The target is riboflavin synthase from the Bacteroidota/Chlorobiota group.

Target sequence: MFTGIVEEIGRIARVDELDGGRRVRVECSFSDALRVDESVAVDGACLTVVVQDASGFEAVAVEETLRKTTLGDRASGDGVNLERALVLGSRLDGHLVQGHVDARGEIAEIVTLADSHEVVVRYPGAFAPYLIPKGSVTVDGISLTVAALDEPAGTFRLAIIPHTWEKTTAGRWRVGQAVNLEFDLVGKYVVRGQGHSAISAPI

Starting minibinder sequence: SDPRRRALLAIEQSVQRNIDQVHEILPGEPKIAELFEKKFREYLEAARDIVENGIPNWEAYLQRIRNWLASLVAFAEKLAQ

In silico complex, binder last:
């Protein structure tokens, strides 16, 4: 479980191909504090630490994860948003984020304004029921507010303040770039409940 | 007489009941109840913004918010069992 508050931008140091997946090495400042088997969100995708040392950690992304997320596109030198999993009983700030990427989206437009950056994101139209205007969406592990929603176009708009732009990979986004999307946890619960009909949520 | 404001008022009243309800059914888990309260208030703010900004399809979006609020209450009741 995560909050969608990015702790730092890590760096992909190495990507090794495996039979059925990839092993990635990520450099970050908190790697000494990690334990093997601990979860870290990498651009919003929850990965399990298999090795760590003073300079970084390593995790394995299986084939399904590589197809479903932007992790399959990562190369040495790339920046990635990092967040460690919540510690029980101590953190109440932020939002509820699973670290389970639901879909890939695409940056459709970026407009720089005096006090913000407006970013338009294209999402797969099947996910329209998971969005509400002024609700929450997580993009590359960054929990953000849907400033505007255009369901016929299959897009949503973000208004990104300078702090988020500077402290996350959002400031590095380019038009046409793929991004990881995780939708609101409650919306996911409701839509899955409707698909299974008689589950307990409707009661 | 504005139907948008009537719908928003209904959501405001429902959120207050939902918050009170969650604290009553999870009395031994105040930190968990606070997480539910945070989500209720998030959806209320979304509803307010939808009405205040004249967002198209507001009736469908406010109904979606009402459905999500009800599901949150049902989830809290399930945890209390």
């Amino acid at each position: 479980m995560f909050t969608g508050i990015v702790e730092e931008i890590g760096r992909i140091a190495r990507v090794d191909e495996l039979d059925g997946g990839r092993r990635v090495r990520v450099e970050c400042s908190f790697s000494d504090a990690l334990r093997v088997d601990e979860s870290v969100a990498v651009d919003g995708a929850c990965l399990t630490v298999v090795v760590q040392d003073a300079s970084g950690f390593e995790a394995v992304a299986v084939e399904e994860t590589l197809r479903k997320t932007t992790l399959g596109d990562r190369a040495s030198g790339d920046g990635v948003n990092l967040e460690r999993a919540l510690v029980l009983g101590s953190r109440l700030d932020g939002h509820l984020v699973q670290g389970h990427v639901d879909a890939r989206g695409e940056i459709a437009e970026i407009v720089t304004l005096a006090d913000s950056h407006e970013v338009v994101v294209r999402y797969p139209g099947a996910f329209a029921p998971y969005l509400i205007p002024k609700g929450s969406v997580t993009v590359d592990g960054i929990s953000l507010t849907v400033a505007a929603l255009d369901e016929p176009a299959g897009t949503f708009r973000l208004a990104i303040i300078p702090h988020t732009w500077e402290k996350t990979t959002a400031g590095r986004w380019r038009v046409g770039q793929a991004v990881n999307l995780e939708f609101d946890l409650v919306g996911k619960y409701v839509v899955r409940g409707q698909g299974h009909s008689a589950i307990s949520a409707p009661i | 007489s504005d139907p948008r404001r009537r719908a928003l008022l209904a959501i405001e009243q429902s959120v207050q009941r939902n918050i009170d309800q969650v604290h009553e059914i999870l009395p031994g888990e105040p930190k968990i109840a606070e997480l539910f309260e945070k989500k209720f208030r998030e959806y209320l703010e979304a509803a307010r913004d939808i009405v205040e900004n004249g967002i198209p399809n507001w009736e469908a979006y406010l109904q979606r918010i009402r459905n999500w609020l009800a599901s949150l209450v049902a989830f809290a009741e399930k945890l209390a069992q």

All structures and binding outcomes here are computed predictions, not measurements.

## Variant 1: Ala46→Gln + Tyr61→Ala

In the starting design, which is the first incumbent, Ala46 in helix 2 rests against target Lys134. Binder Tyr61 in helix 3 contacts target Pro133, Leu149 and Glu151, hydrogen-bonding to the glutamate. The variant is far inferior by the score and is dropped. No reliable complex is predicted. Losing the tyrosine ring or crowding Lys134 could be responsible, but the two substitutions cannot be separated.

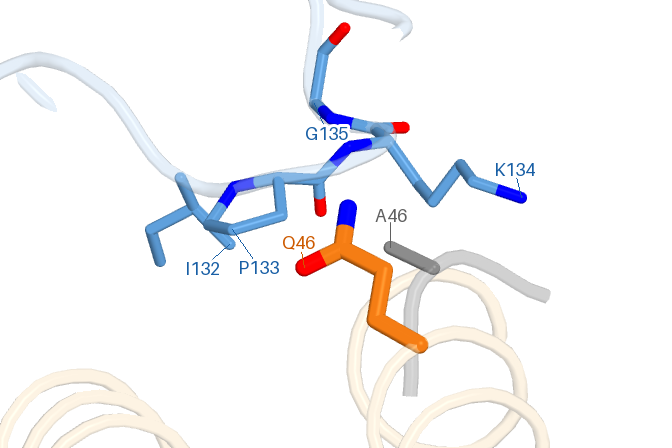
Ala46→Gln near target Pro133 and Lys134, with the old side chain in gray, the new one in orange and target residues in blue. Throughout, dashed lines are the polar contacts of just the one model drawn; some don't hold up in repeat predictions, and the text doesn't count them.

## Variant 2: Glu42→Leu

Binder Glu42, in helix 2, hydrogen-bonds to target Ser136 and sits near the like charge of target Asp184. By the score, leucine is inferior, so glutamate stays. Leu42 only grazes target Lys134 and Ser136, while binder Lys39 and Lys78 gain hydrogen bonds to target Ser136 and Tyr189, respectively. The glutamate's hydrogen bond seems to be worth more than relief from charge repulsion.

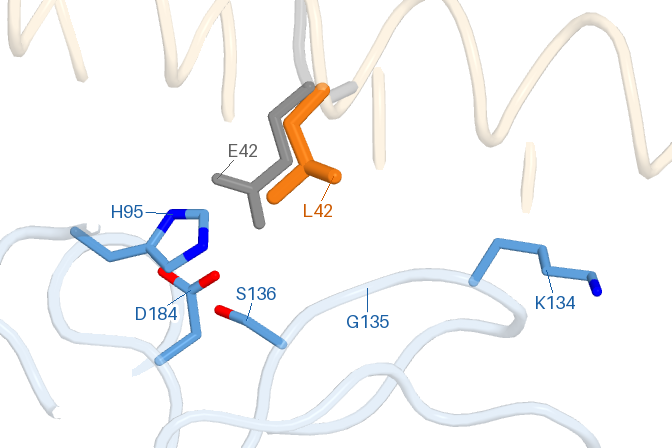
Glu42→Leu beside target Lys134, Ser136 and Asp184.

## Variant 3: Tyr43→Arg + Ile50→Leu

Both positions lie in binder helix 2. Tyr43 touches target Ile132, Asp184 and Val186 and hydrogen-bonds to the aspartate, while Ile50 leans on target Pro133. The pair scores as far inferior and is discarded. The binder has no dependable placement on the target. Arginine may be a poor replacement for a ring against nonpolar side chains, though the leucine could also contribute.

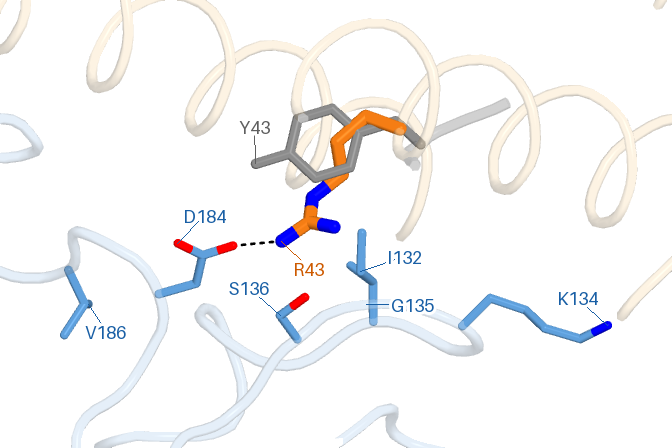
Tyr43→Arg with target Ile132, Asp184 and Val186.

## Variant 4: Trp68→Arg

Trp68, in binder helix 3, spreads across target Tyr130, Ile132, Asp184, Val186, Gly187 and Val190. Arginine is far inferior by the score, and the incumbent stands. Arg68 forms a salt bridge with Asp184, hydrogen-bonds to the target backbone at Pro129 and Tyr130, and still touches Ile132, Val186 and Gly187. These polar gains apparently cannot replace a broad ring on a largely nonpolar patch.

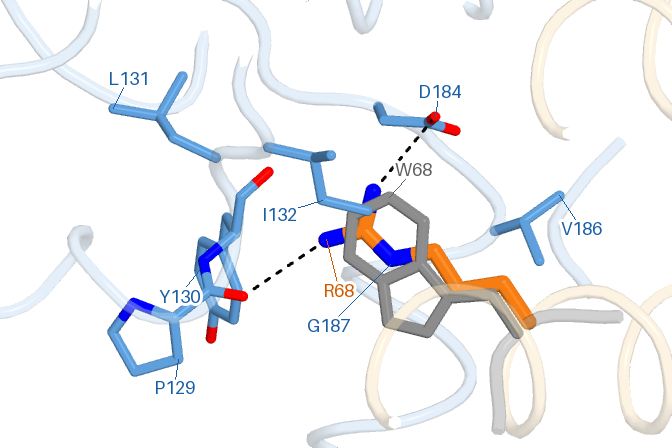
Trp68→Arg among target Pro129, Tyr130, Ile132 and Asp184.

## Variant 5: Lys39→Arg

Binder Lys39, in helix 2, makes a salt bridge with target Asp184. The score rates the substitution inferior, and lysine is retained. Arg39 keeps the bridge, but binder Glu42 loses its hydrogen bond to target Ser136 and its proximity to Asp184, and binder Tyr43 stops packing against that aspartate. The bulkier charged group probably unsettles its neighbours.

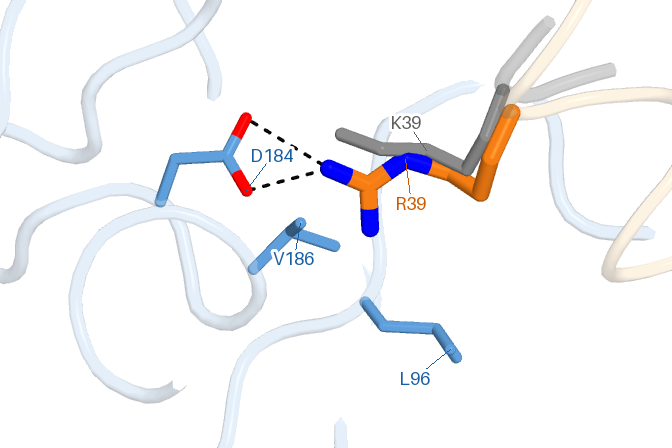
Lys39→Arg next to target Leu96, Asp184 and Val186.

## Variant 6: Lys39→His

Histidine now replaces the same binder lysine, the partner of target Asp184. This variant is far inferior by the score and is set aside. The prediction yields no trustworthy binding mode. Histidine is shorter and mostly neutral, so together with the arginine result this suggests that the position needs both positive charge and a long, slender side chain.

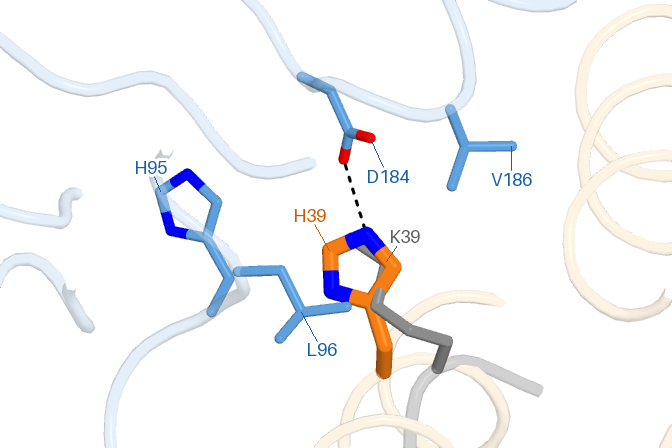
Lys39→His near target His95, Leu96 and Asp184.

## Variant 7: Asn67→Asp + Phe75→Met

In binder helix 3, Asn67 has no consistent target contact and Phe75 only brushes target Tyr189. The pair is superior by the score and becomes the incumbent. Met75 settles against Tyr189, and Asp67 lightly touches target Val190. Binder Glu42 adds a hydrogen bond to the backbone of target Ser136, and binder Trp68 now reaches target Leu131. Flexible methionine may fit the tyrosine better than a rigid ring does, but neither substitution can be credited alone.

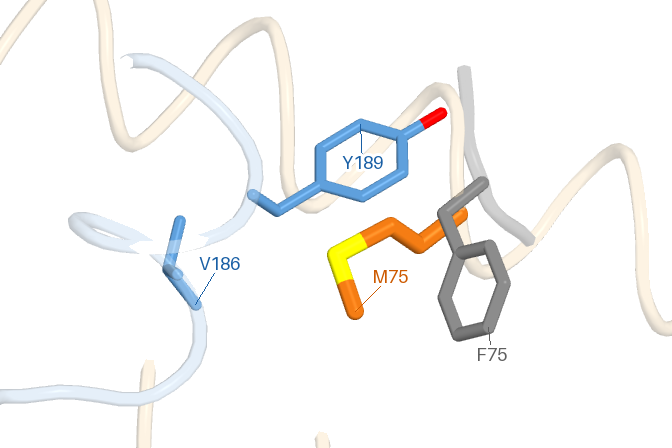
Phe75→Met beside target Val186 and Tyr189.

## Variant 8: Lys31→Arg

Lys31, in binder helix 2, skims target Gly89, Ser90 and Leu92. The variant scores about level with the incumbent and is not adopted. Arg31 lies against Gly89 and hydrogen-bonds to the Ser90 backbone. Such a bond may do little more than replace one with water.

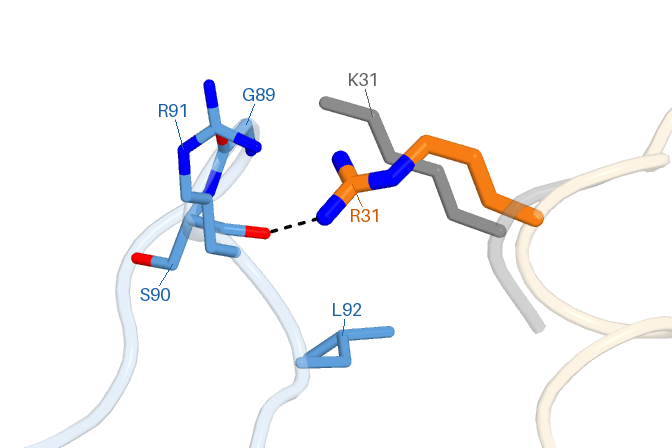
Lys31→Arg alongside target Gly89, Ser90 and Leu92.

## Variant 9: Trp68→His

In the incumbent, Trp68 covers target Tyr130, Leu131, Ile132, Asp184, Val186, Gly187 and Val190. By the score, histidine is far inferior, so tryptophan remains. His68 contacts target Tyr130, Ile132, Asp184 and Leu185. The binder shifts, and its Glu42 loses its hydrogen bonds to target Ser136. The smaller, more polar ring probably cannot span the patch and hold the binder in place.

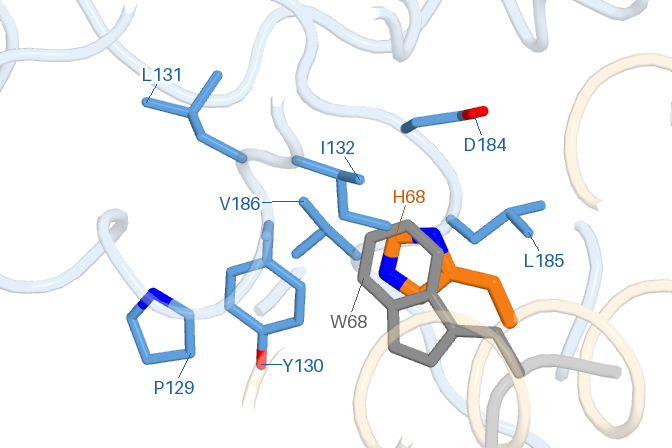
Trp68→His with target Tyr130, Ile132, Asp184 and Leu185.

## Variant 10: Ser71→Ala

Binder Ser71, in helix 3, sits against target Tyr189. Alanine proves superior by the score and is carried forward with Asp67 and Met75. Ala71 touches the same tyrosine, so the contacts alone do not explain the gain. A methyl group may suit the aromatic ring better than a hydroxyl does, and alanine also favors helix formation.

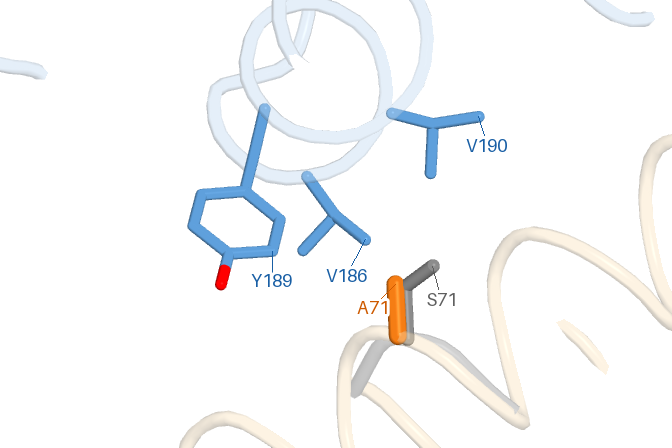
Ser71→Ala near target Val186, Tyr189 and Val190.

## Variant 11: Lys31→Arg

This substitution recurs on the updated incumbent, whose Lys31 rests on target Leu92. The score is essentially unchanged, and lysine stays. Arg31 contacts target Gly89 and hydrogen-bonds to the target backbone at Gly89 and Ser90. In both backgrounds, extra polar contact here appears to add little.

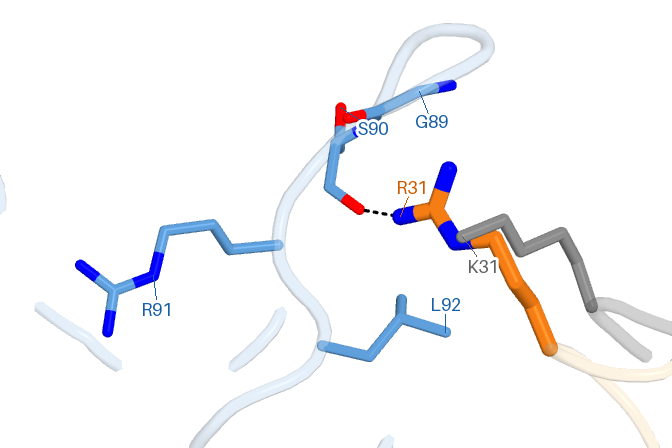
Lys31→Arg with target Gly89, Ser90, Arg91 and Leu92.

## Variant 12: Trp68→Ile

Isoleucine takes the place of binder Trp68, which bridges the target's Tyr130–Ile132 stretch and the helix bearing Val186 and Val190. The result is far inferior by the score and is not kept. No convincing bound arrangement emerges. Nonpolar character alone seems insufficient, since a short, branched side chain lacks the reach and flat face of tryptophan.

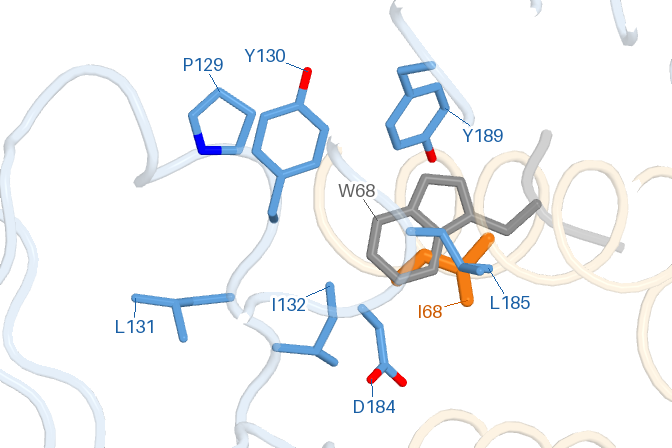
Trp68→Ile among target Tyr130, Leu131, Ile132 and Asp184.

## Variant 13: Trp68→Tyr

Here tyrosine replaces binder Trp68 on the same target patch around Ile132 and Val186. It is inferior by the score, leaving the incumbent in place. Tyr68 retains target Ile132, Val186, Gly187 and Val190 and hydrogen-bonds to the backbone of target Pro129. It gives up packing against target Tyr130, Leu131 and Asp184, and binder Tyr43 also loses its packing against Asp184. The setback is milder than with arginine, histidine or isoleucine, which suggests that a large aromatic surface matters most.

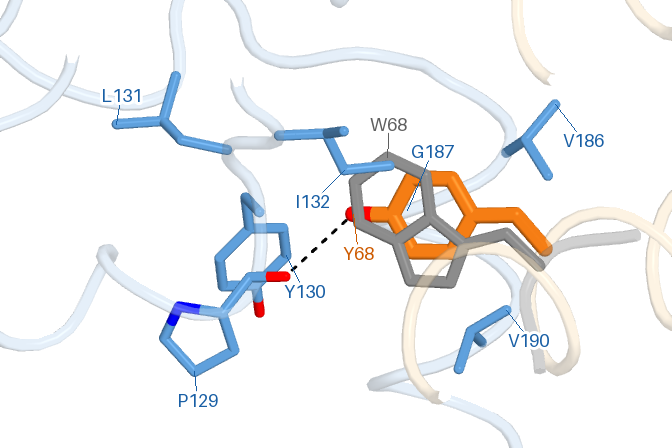
Trp68→Tyr beside target Pro129, Ile132, Val186 and Val190.

## Variant 14: Leu35→Val

Leu35, in binder helix 2, meets Leu96 in a target loop. Valine is roughly equivalent by the score, so leucine is kept. Val35 touches both target Leu92 and Leu96. The loop seems able to accommodate either nonpolar side chain.

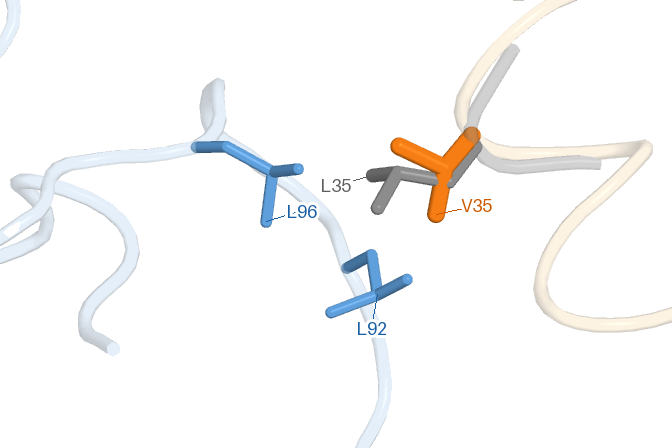
Leu35→Val with target Leu92 and Leu96.

## Variant 15: Lys38→Ala

Binder Lys38, in helix 2, hydrogen-bonds to the target backbone at Leu92 and Gly94. The variant scores on a par with the incumbent, which stays. Ala38 makes no lasting contact with the target. The lysine's bonds appear dispensable, perhaps because the cost of immobilizing a flexible side chain offsets them.

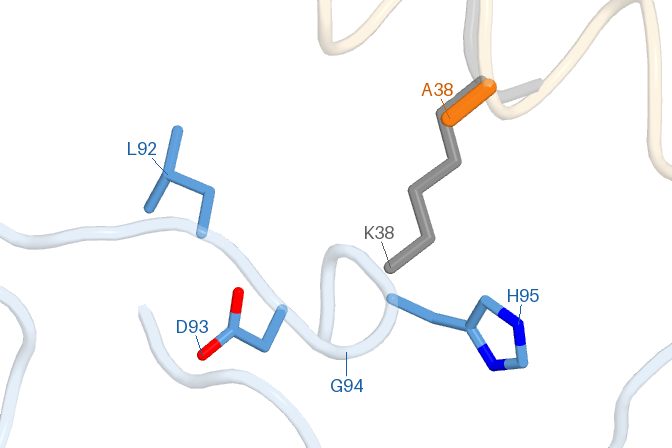
Lys38→Ala near target Leu92, Asp93 and Gly94.

## The final design

The overall best is variant 10, which carries Asn67→Asp + Ser71→Ala + Phe75→Met. It is far superior to the starting design by the score, and its interface is predicted with confidence.

Final sequence: SDPRRRALLAIEQSVQRNIDQVHEILPGEPKIAELFEKKFREYLEAARDIVENGIPNWEAYLQRIRDWLAALVAMAEKLAQ

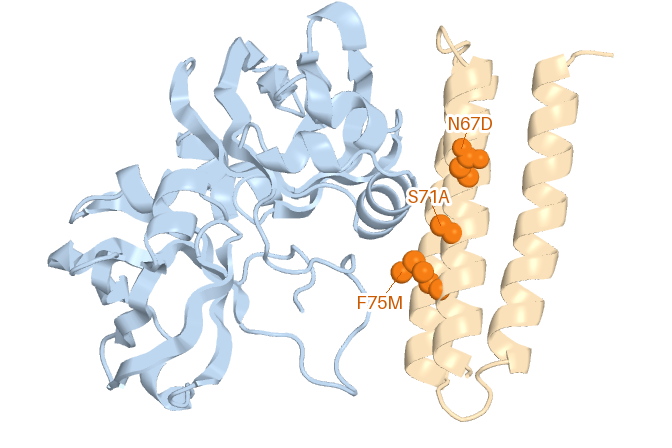
The final complex, with the target in pale blue, the binder in pale orange and the side chains that differ from the start as orange spheres.

## What the target wants from a binder

The predictions favor tryptophan at binder position 68, spanning the patch around target Ile132 and Val186. Further along helix 3, they favor nonpolar contact with target Tyr189: a small alanine at 71 and methionine at 75, the latter tested only together with Asp67.

On binder helix 2, they favor lysine at 39 for the salt bridge to target Asp184, and glutamate at 42 for hydrogen bonds to target Ser136, despite the nearby like charge. Binder Tyr43, Ala46, Ile50 and Tyr61, which line target Ile132–Lys134, are best retained, although the evidence comes only from paired substitutions. Binder positions 31, 35 and 38, facing the target loop around Leu92, tolerate the substitutions tried without benefiting from them.

The predictions disfavor smaller or charged side chains at 68, arginine or histidine at 39, and leucine at 42. At 68 especially, new hydrogen bonds or a salt bridge do not make up for lost aromatic packing in predicted binding.